Designing a minibinder against a Bacteroidales HU protein

An arginine, set on a helix beside a patch of leucines, marks one edge of this site on an HU family DNA-binding protein from Bacteroidales. The binder is an 88-residue miniprotein that faces it with two helices and a sheet. All structures and binding outcomes here are computed predictions, and none comes from an assay.

Target sequence: MDNKTLIDNLSRRLDVSRDTVVALIDGLAKTVGECGAELDSVAIPSFGTFEPRKRLERVALHPATGKRLLVPPKIVMTFKPSVSLKQKIRNGE

Starting binder: DRELRNLRRFLKRWEKNANRAGRGLPNFSFRAEFIEDKDDPDKSYIEYILRVGDKILRYRQYSDGKIYNSSGKESDEFQEILMYVAFQ

Predicted complex (target, then binder):
């Protein structure tokens, strides 16, 4: 899935300008990034949770050469559907 | 209602950031309401009322987590946006 195809599809499906779709996506990316920098989970109870995970520095083997590589630490986001919101909707409390 | 408050807070942050990114565009407004069916909890849902530019979009999300548009068809626009952002 590339950016232009997604933007075109969303623009057509939502019947809004491409610039509006870009603002929607950029706003979401900034929001998720802000929560990730705080090492907070981004809980979207109706959709799921983006959980920041810090991958530690590690040594890996280059798949083509077999040489050792130093893989630097980074923060990655994983997405998991929210179970707790499903229960709240079901219970109605 | 803690989960609903968290959802509303997230939507407000997204709305703020989208409005900043879209300078010169129509404003964004994102709201969510819980609609309870006391006779059948499986019919309870969250209704999303999303102003996106000059459009107002309404979605319903039931206990199975799936989101349906105003025509009653399953809609995945927000899941697509979320997955796209997650893998950038």

Each mutant is made from the running best, initially the starting binder, and its changes carry forward only if it outperforms that design.

1. Problem: Binder Q79 rests against target F47, while binder F87 has no steady contact. What does Q79L/F87Y, in the second helix, do? Solution: Computed binding goes up, and this becomes the running best. L79 meets target F47 and K88, and Y87 reaches target F79. Better nonpolar packing probably helps, though either change could be responsible.

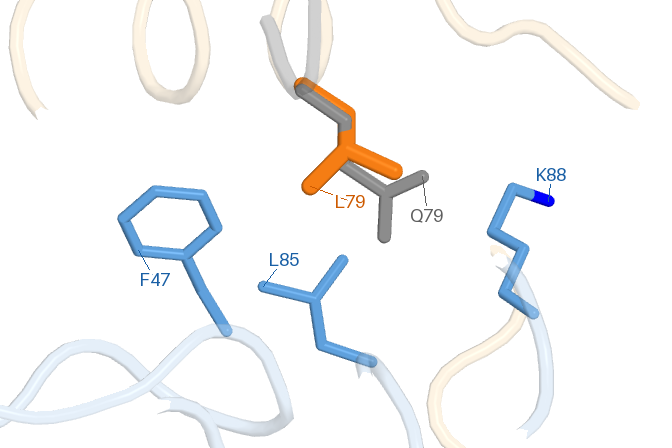
Q79L near target F47, L85 and K88, with the old side chain gray, the new one orange and target residues blue. Each close-up shows one of several predicted models, with close polar atoms joined by dashes; the text follows the consensus of the predictions, so the two can differ.

2. Problem: On that helix, L82 touches target L28, I44 and F47, and A86 touches target F50 and F79. How does L82W/A86Y fare? Solution: It underperforms in silico. W82 keeps only target L28, Y86 moves to target V32 and M77, and the binder shifts, suggesting the rings are too bulky together.

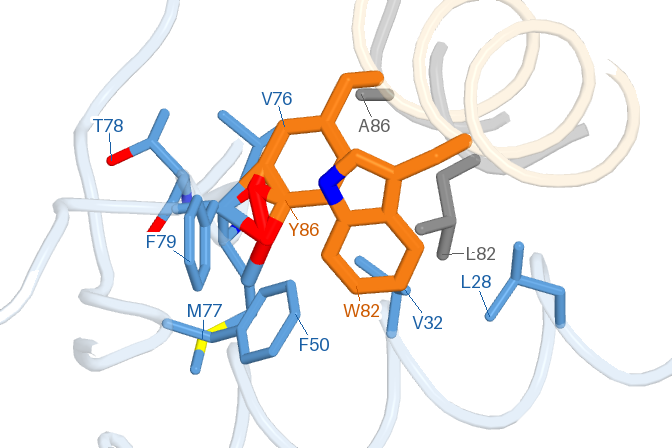
L82W/A86Y among target L28, V32, F50, M77 and F79.

3. Problem: Binder loop residue E74 pairs with target K88. Helical E77 forms a salt bridge with target R13 and touches target L10 and L14. What follows from E74W/E77Y? Solution: Predicted affinity is lower. Y77 keeps the leucine contacts, but both salt bridges disappear, the likely cost of removing the acids.

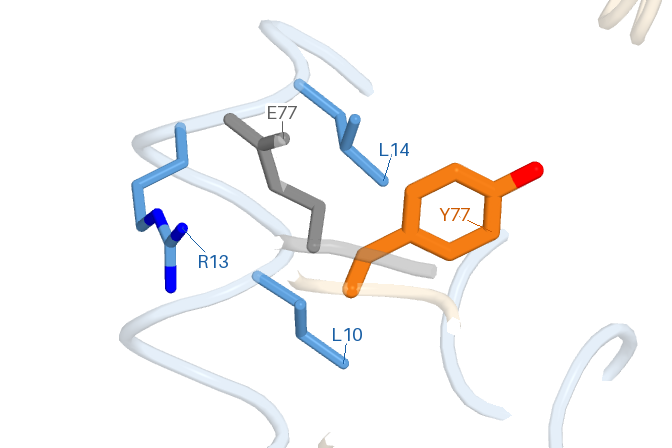
E77Y beside target L10, R13 and L14.

4. Problem: Binder E77 pairs with target R13, and binder L79 lies against target F47 and K88. What about E77W/L79I? Solution: Computed binding goes down. W77 touches target L10 and L14, and I79 retains only target F47. Tryptophan cannot offset the arginine's charge, which may explain the drop.

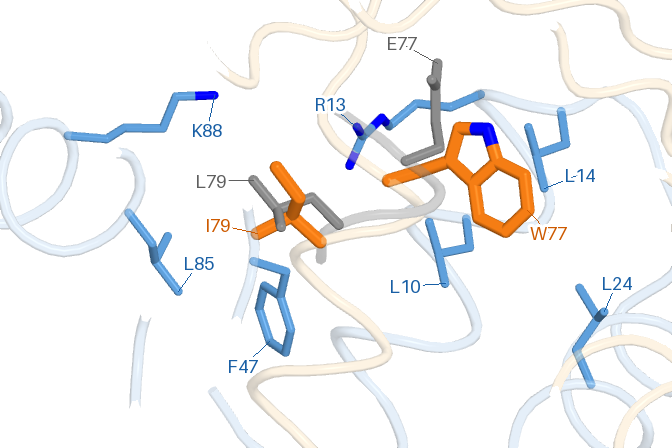
E77W/L79I with target L10, R13, L14, F47 and K88.

5. Problem: Binder loop residue D64 grazes target S46 and S84, while L79 contacts target F47 and K88. What does D64K/L79F do? Solution: Predicted affinity is about the same, so the running best stands. K64 remains peripheral, and F79 keeps target F47 but loses K88, a contact that appears dispensable here.

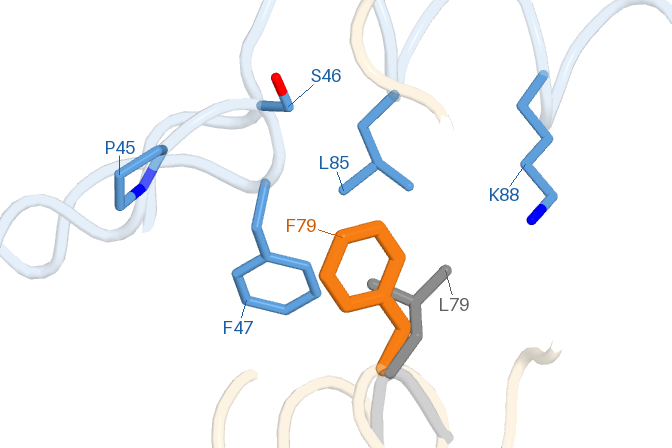
L79F near target F47, L85 and K88.

6. Problem: F10, in the binder's first helix, nestles among target L28, T31, V42 and I44. Strand residue Y48 brushes target P45. How does F10V/Y48F compare? Solution: It underperforms in silico. V10 reaches only target V42, and F48 has no steady partner. Valine is probably too small for this nonpolar patch.

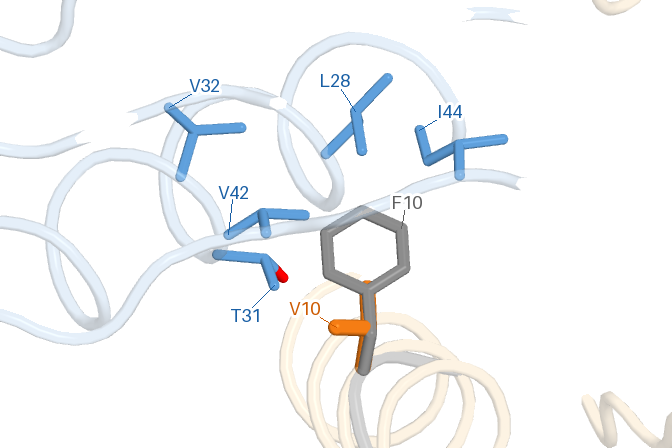
F10V among target L28, T31, V42 and I44.

7. Problem: Binder L79 touches target F47 and K88, and V85, further along the helix, touches target L28 and A29. What comes of L79I/V85A? Solution: Computed binding goes down. I79 retains only target F47, and A85 only target L28. Thinner packing along the helix is a plausible cause.

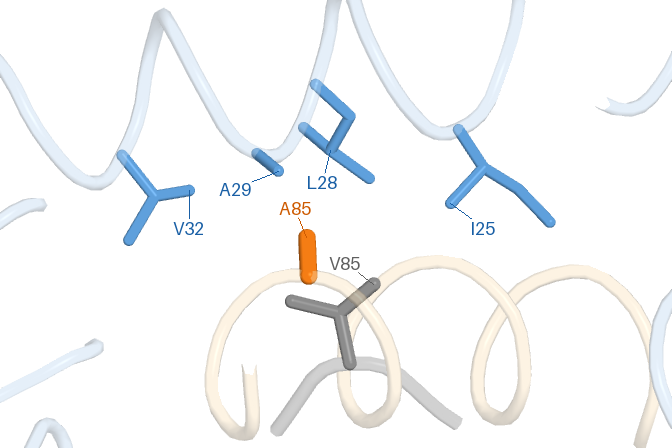
V85A beside target I25, L28, A29 and V32.

8. Problem: Binder strand residue K55 pairs with target D15 and touches V16, while binder E77 pairs with target R13. What does K55W/E77Y do? Solution: Predicted affinity is far lower. W55 only skims target V16, and Y77 lies against target R13 and L14. Losing both charge pairs probably accounts for the fall.

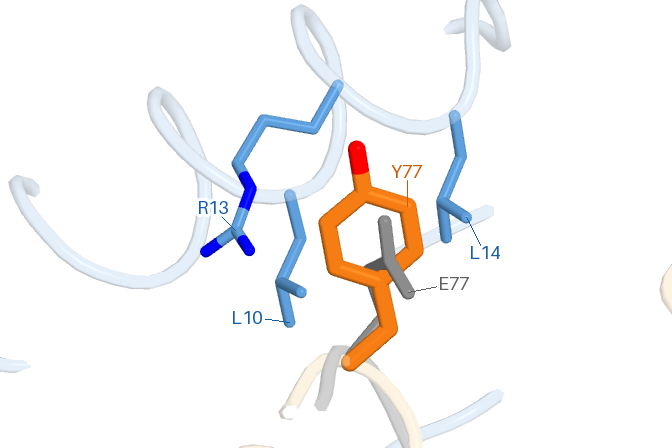
E77Y with target L10, R13 and L14.

9. Problem: In the binder's second helix, I81 touches target L10, and Y87 touches target F79. How does I81W/Y87T fare? Solution: It underperforms in silico. W81 adds target L14 and L24, but T87 loses contact and the binder shifts. The larger ring may disturb the fit elsewhere.

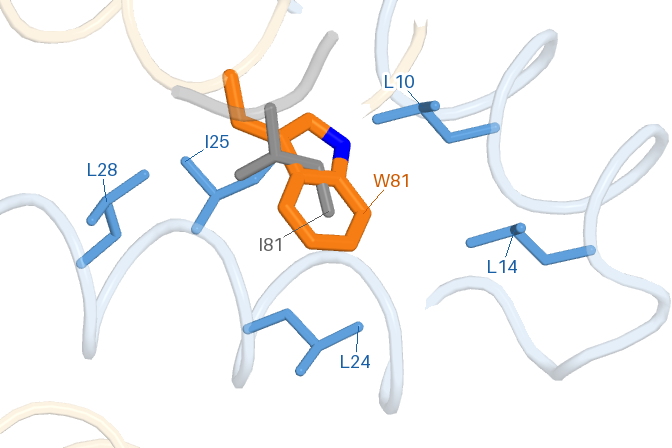
I81W among target L10, L14 and L24.

10. Problem: Binder L82 sits against target L28, I44 and F47, and binder A86 against target F50 and F79. What about L82I/A86Q? Solution: Computed binding goes down. I82 moves to target F50 and F79, and Q86 hydrogen-bonds to the latter's backbone. This rearrangement apparently costs more than it gains, as binder E77 also loses its salt bridge.

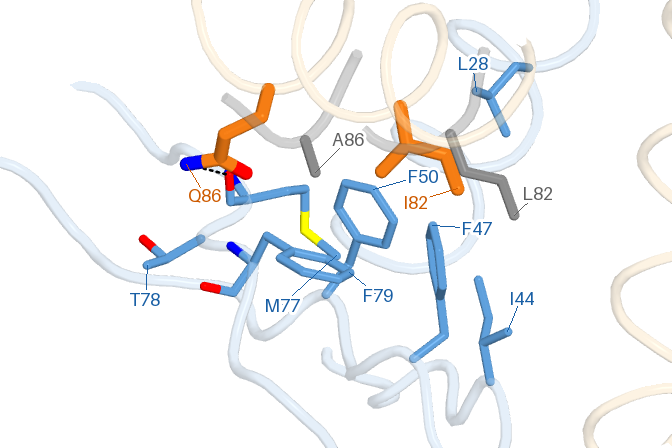
L82I/A86Q among target L28, I44, F47, F50 and F79.

11. Problem: Binder strand residue F30 leans on target L24, and E77 pairs with target R13. What follows from F30Y/E77L? Solution: Predicted affinity is much lower. Y30 scarcely reaches target L24, and L77 keeps only target L10 and L14. The missing charge and a hydroxyl in nonpolar surroundings may both contribute.

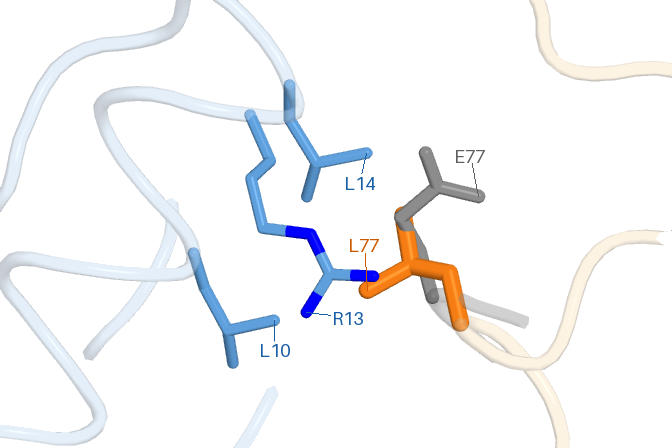
E77L beside target L10, R13 and L14.

12. Problem: Binder E77 and E80 both form salt bridges with target R13. What does E77S/E80D do? Solution: Computed binding goes down. D80 keeps its bridge, whereas S77 hardly reaches target L10, R13 or L14, making the short, neutral serine the likelier cause.

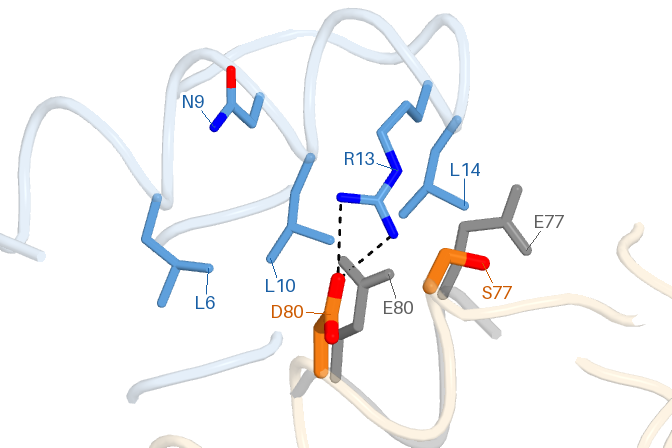
E77S/E80D near target L10, R13 and L14.

13. Problem: N17, in the binder's first helix, touches target G27 and K30 and hydrogen-bonds to target T31 and E34. Binder K55 pairs with target D15. How does N17Q/K55L compare? Solution: It underperforms by a wide margin in silico. The binder cannot be placed reliably, so blaming lost polar contacts remains a guess.

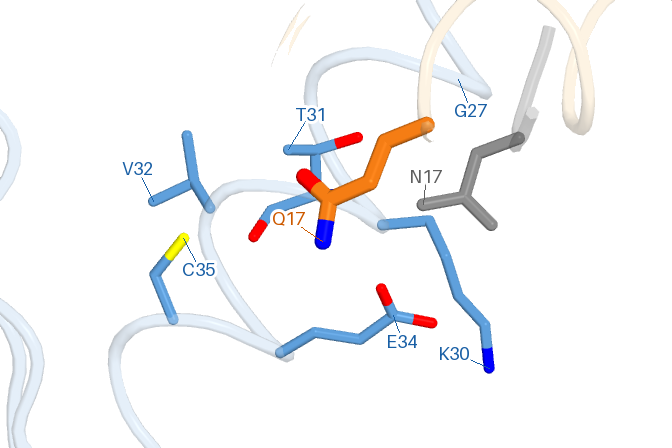
N17Q overlaid on the earlier pose, near target G27, K30, T31 and E34.

14. Problem: W14, also in the first helix, touches target G27 and L28 and hydrogen-bonds to the backbone of target L24. Binder strand residue F28 covers target T20, A23 and L24. What about W14V/F28M? Solution: Computed binding holds about level, and neither change is kept. V14 meets target L28 and T31, and M28 meets target L24. New packing, including binder F10 against target V32, may offset the losses.

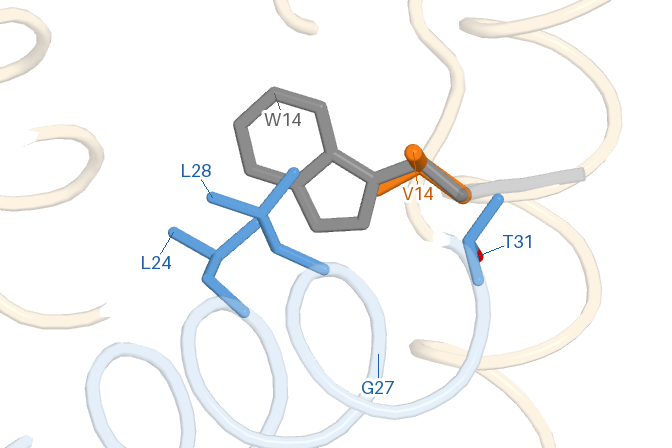
W14V beside target L24, G27, L28 and T31.

15. Problem: Binder W14 hydrogen-bonds to the target L24 backbone, and binder E77 pairs with target R13. What comes of W14Y/E77Y? Solution: Predicted affinity is lower. Y14 preserves that hydrogen bond, so suspicion falls on the salt bridge that Y77 cannot form, although binder R13 also lets go of target T31.

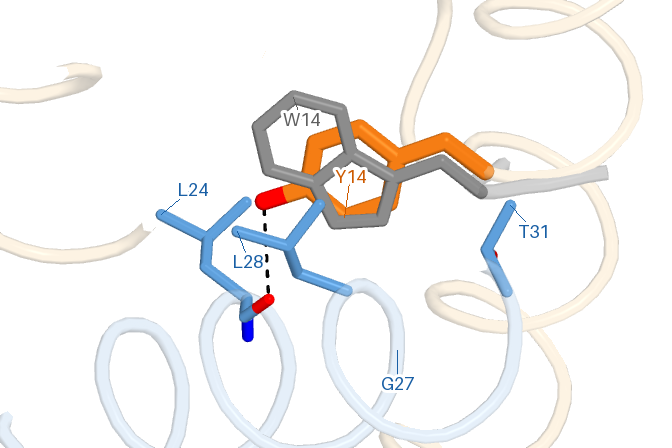
W14Y beside target L24, G27, L28 and T31.

16. Problem: Binder loop residue L25 touches target D19, and Y87 touches target F79. How does L25Y/Y87N fare? Solution: It underperforms in silico. Neither new residue holds a steady contact, and binder M83 leaves target F47 and I89. Lost packing is the probable reason.

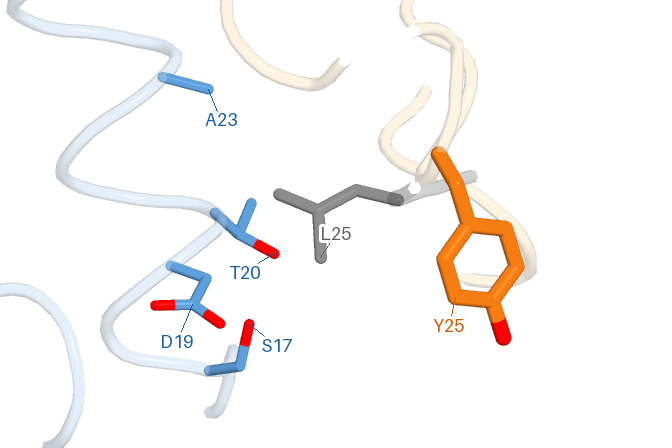
L25Y near target D19, T20 and A23.

17. Problem: Binder loop residue N27 has no steady partner, and L57, on the third strand, just brushes target L14. What does N27G/L57R do? Solution: Computed binding goes up sharply, making this the running best. R57 forms a salt bridge with target D15, touches target V16 and hydrogen-bonds to the backbone of target L14 and D15. A long, positive side chain seems well suited to this acidic loop. G27 makes no steady contact but could help indirectly.

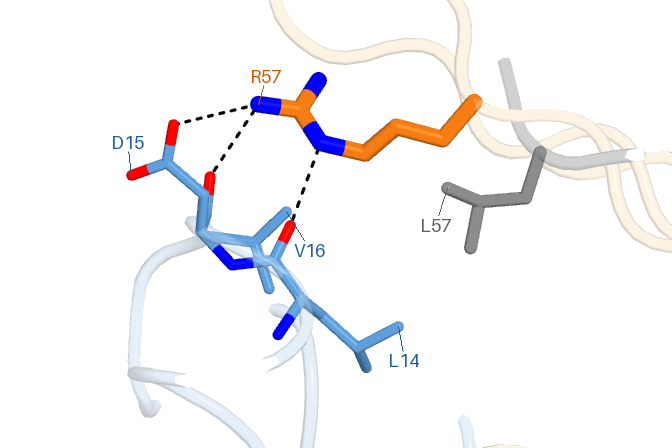
L57R beside target L14, D15 and V16.

18. Problem: The binder's own R13, in its first helix, contacts target T31 and pairs with target E38. Binder strand residue Y62 grazes target P45. What follows from R13N/Y62M? Solution: Predicted affinity is far lower. Neither replacement keeps a steady contact, the pose shifts, and binder R9 parts from target D40. The removed arginine probably helps anchor the helix.

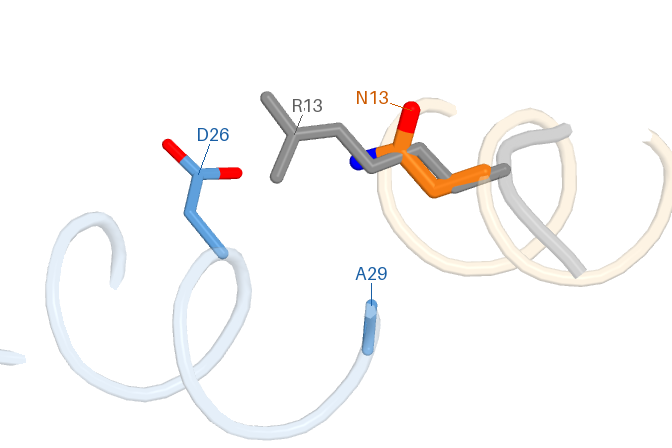
R13N with target D26 and A29.

19. Problem: Binder strand residue Y59 touches target L14, and L79 touches target F47 and K88. How does Y59F/L79D compare? Solution: Computed binding goes down. F59 keeps its contact, and D79 gains a salt bridge with target K88 while staying against F47. Placing a charge against that ring may cost more than the bridge repays.

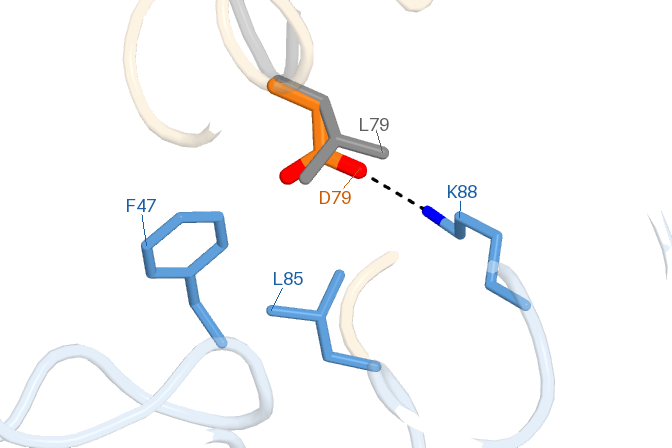
L79D near target F47, L85 and K88.

The best design overall is mutant 17, carrying N27G/L57R/Q79L/F87Y. Its predicted affinity is far higher than the starting binder's, and its interface is modelled with confidence.

Final binder: DRELRNLRRFLKRWEKNANRAGRGLPGFSFRAEFIEDKDDPDKSYIEYILRVGDKIRRYRQYSDGKIYNSSGKESDEFLEILMYVAYQ

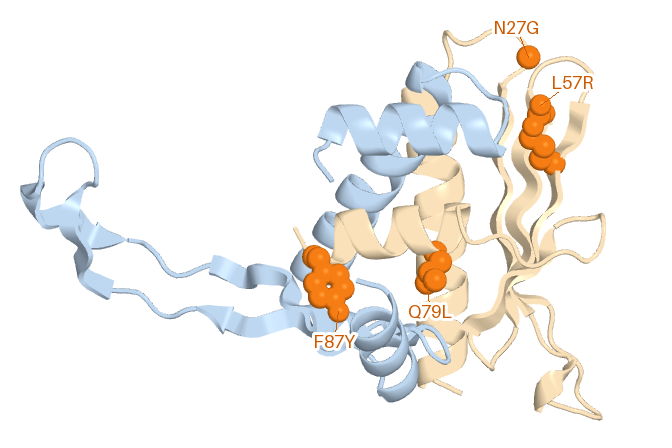
The final complex, with the target pale blue, the binder pale orange and side chains that differ from the start as orange spheres.

The predictions favor a nonpolar center bordered by complementary charges, though paired changes leave each position's role an inference. At the border, they favor arginine at binder position 57 for target D15 and the neighboring backbone, arginine at 13 for target E38, and acids at 77 and 80 for target R13. In the center, they favor binder F10, L82 and V85 around target L28, a small residue at 86, leucine or perhaps phenylalanine at 79 against target F47, and tyrosine at 87 against target F79. Binder N17, F30 and K55 are worth keeping on less direct evidence, while positions 14 and 28 appear more tolerant.

The predictions disfavor removing the border charges: every mutant that replaces binder E77 underperforms in silico. They also argue against crowding binder positions 81, 82 and 86 with large rings, shrinking 10, 85 or 87, and putting an acid at 79.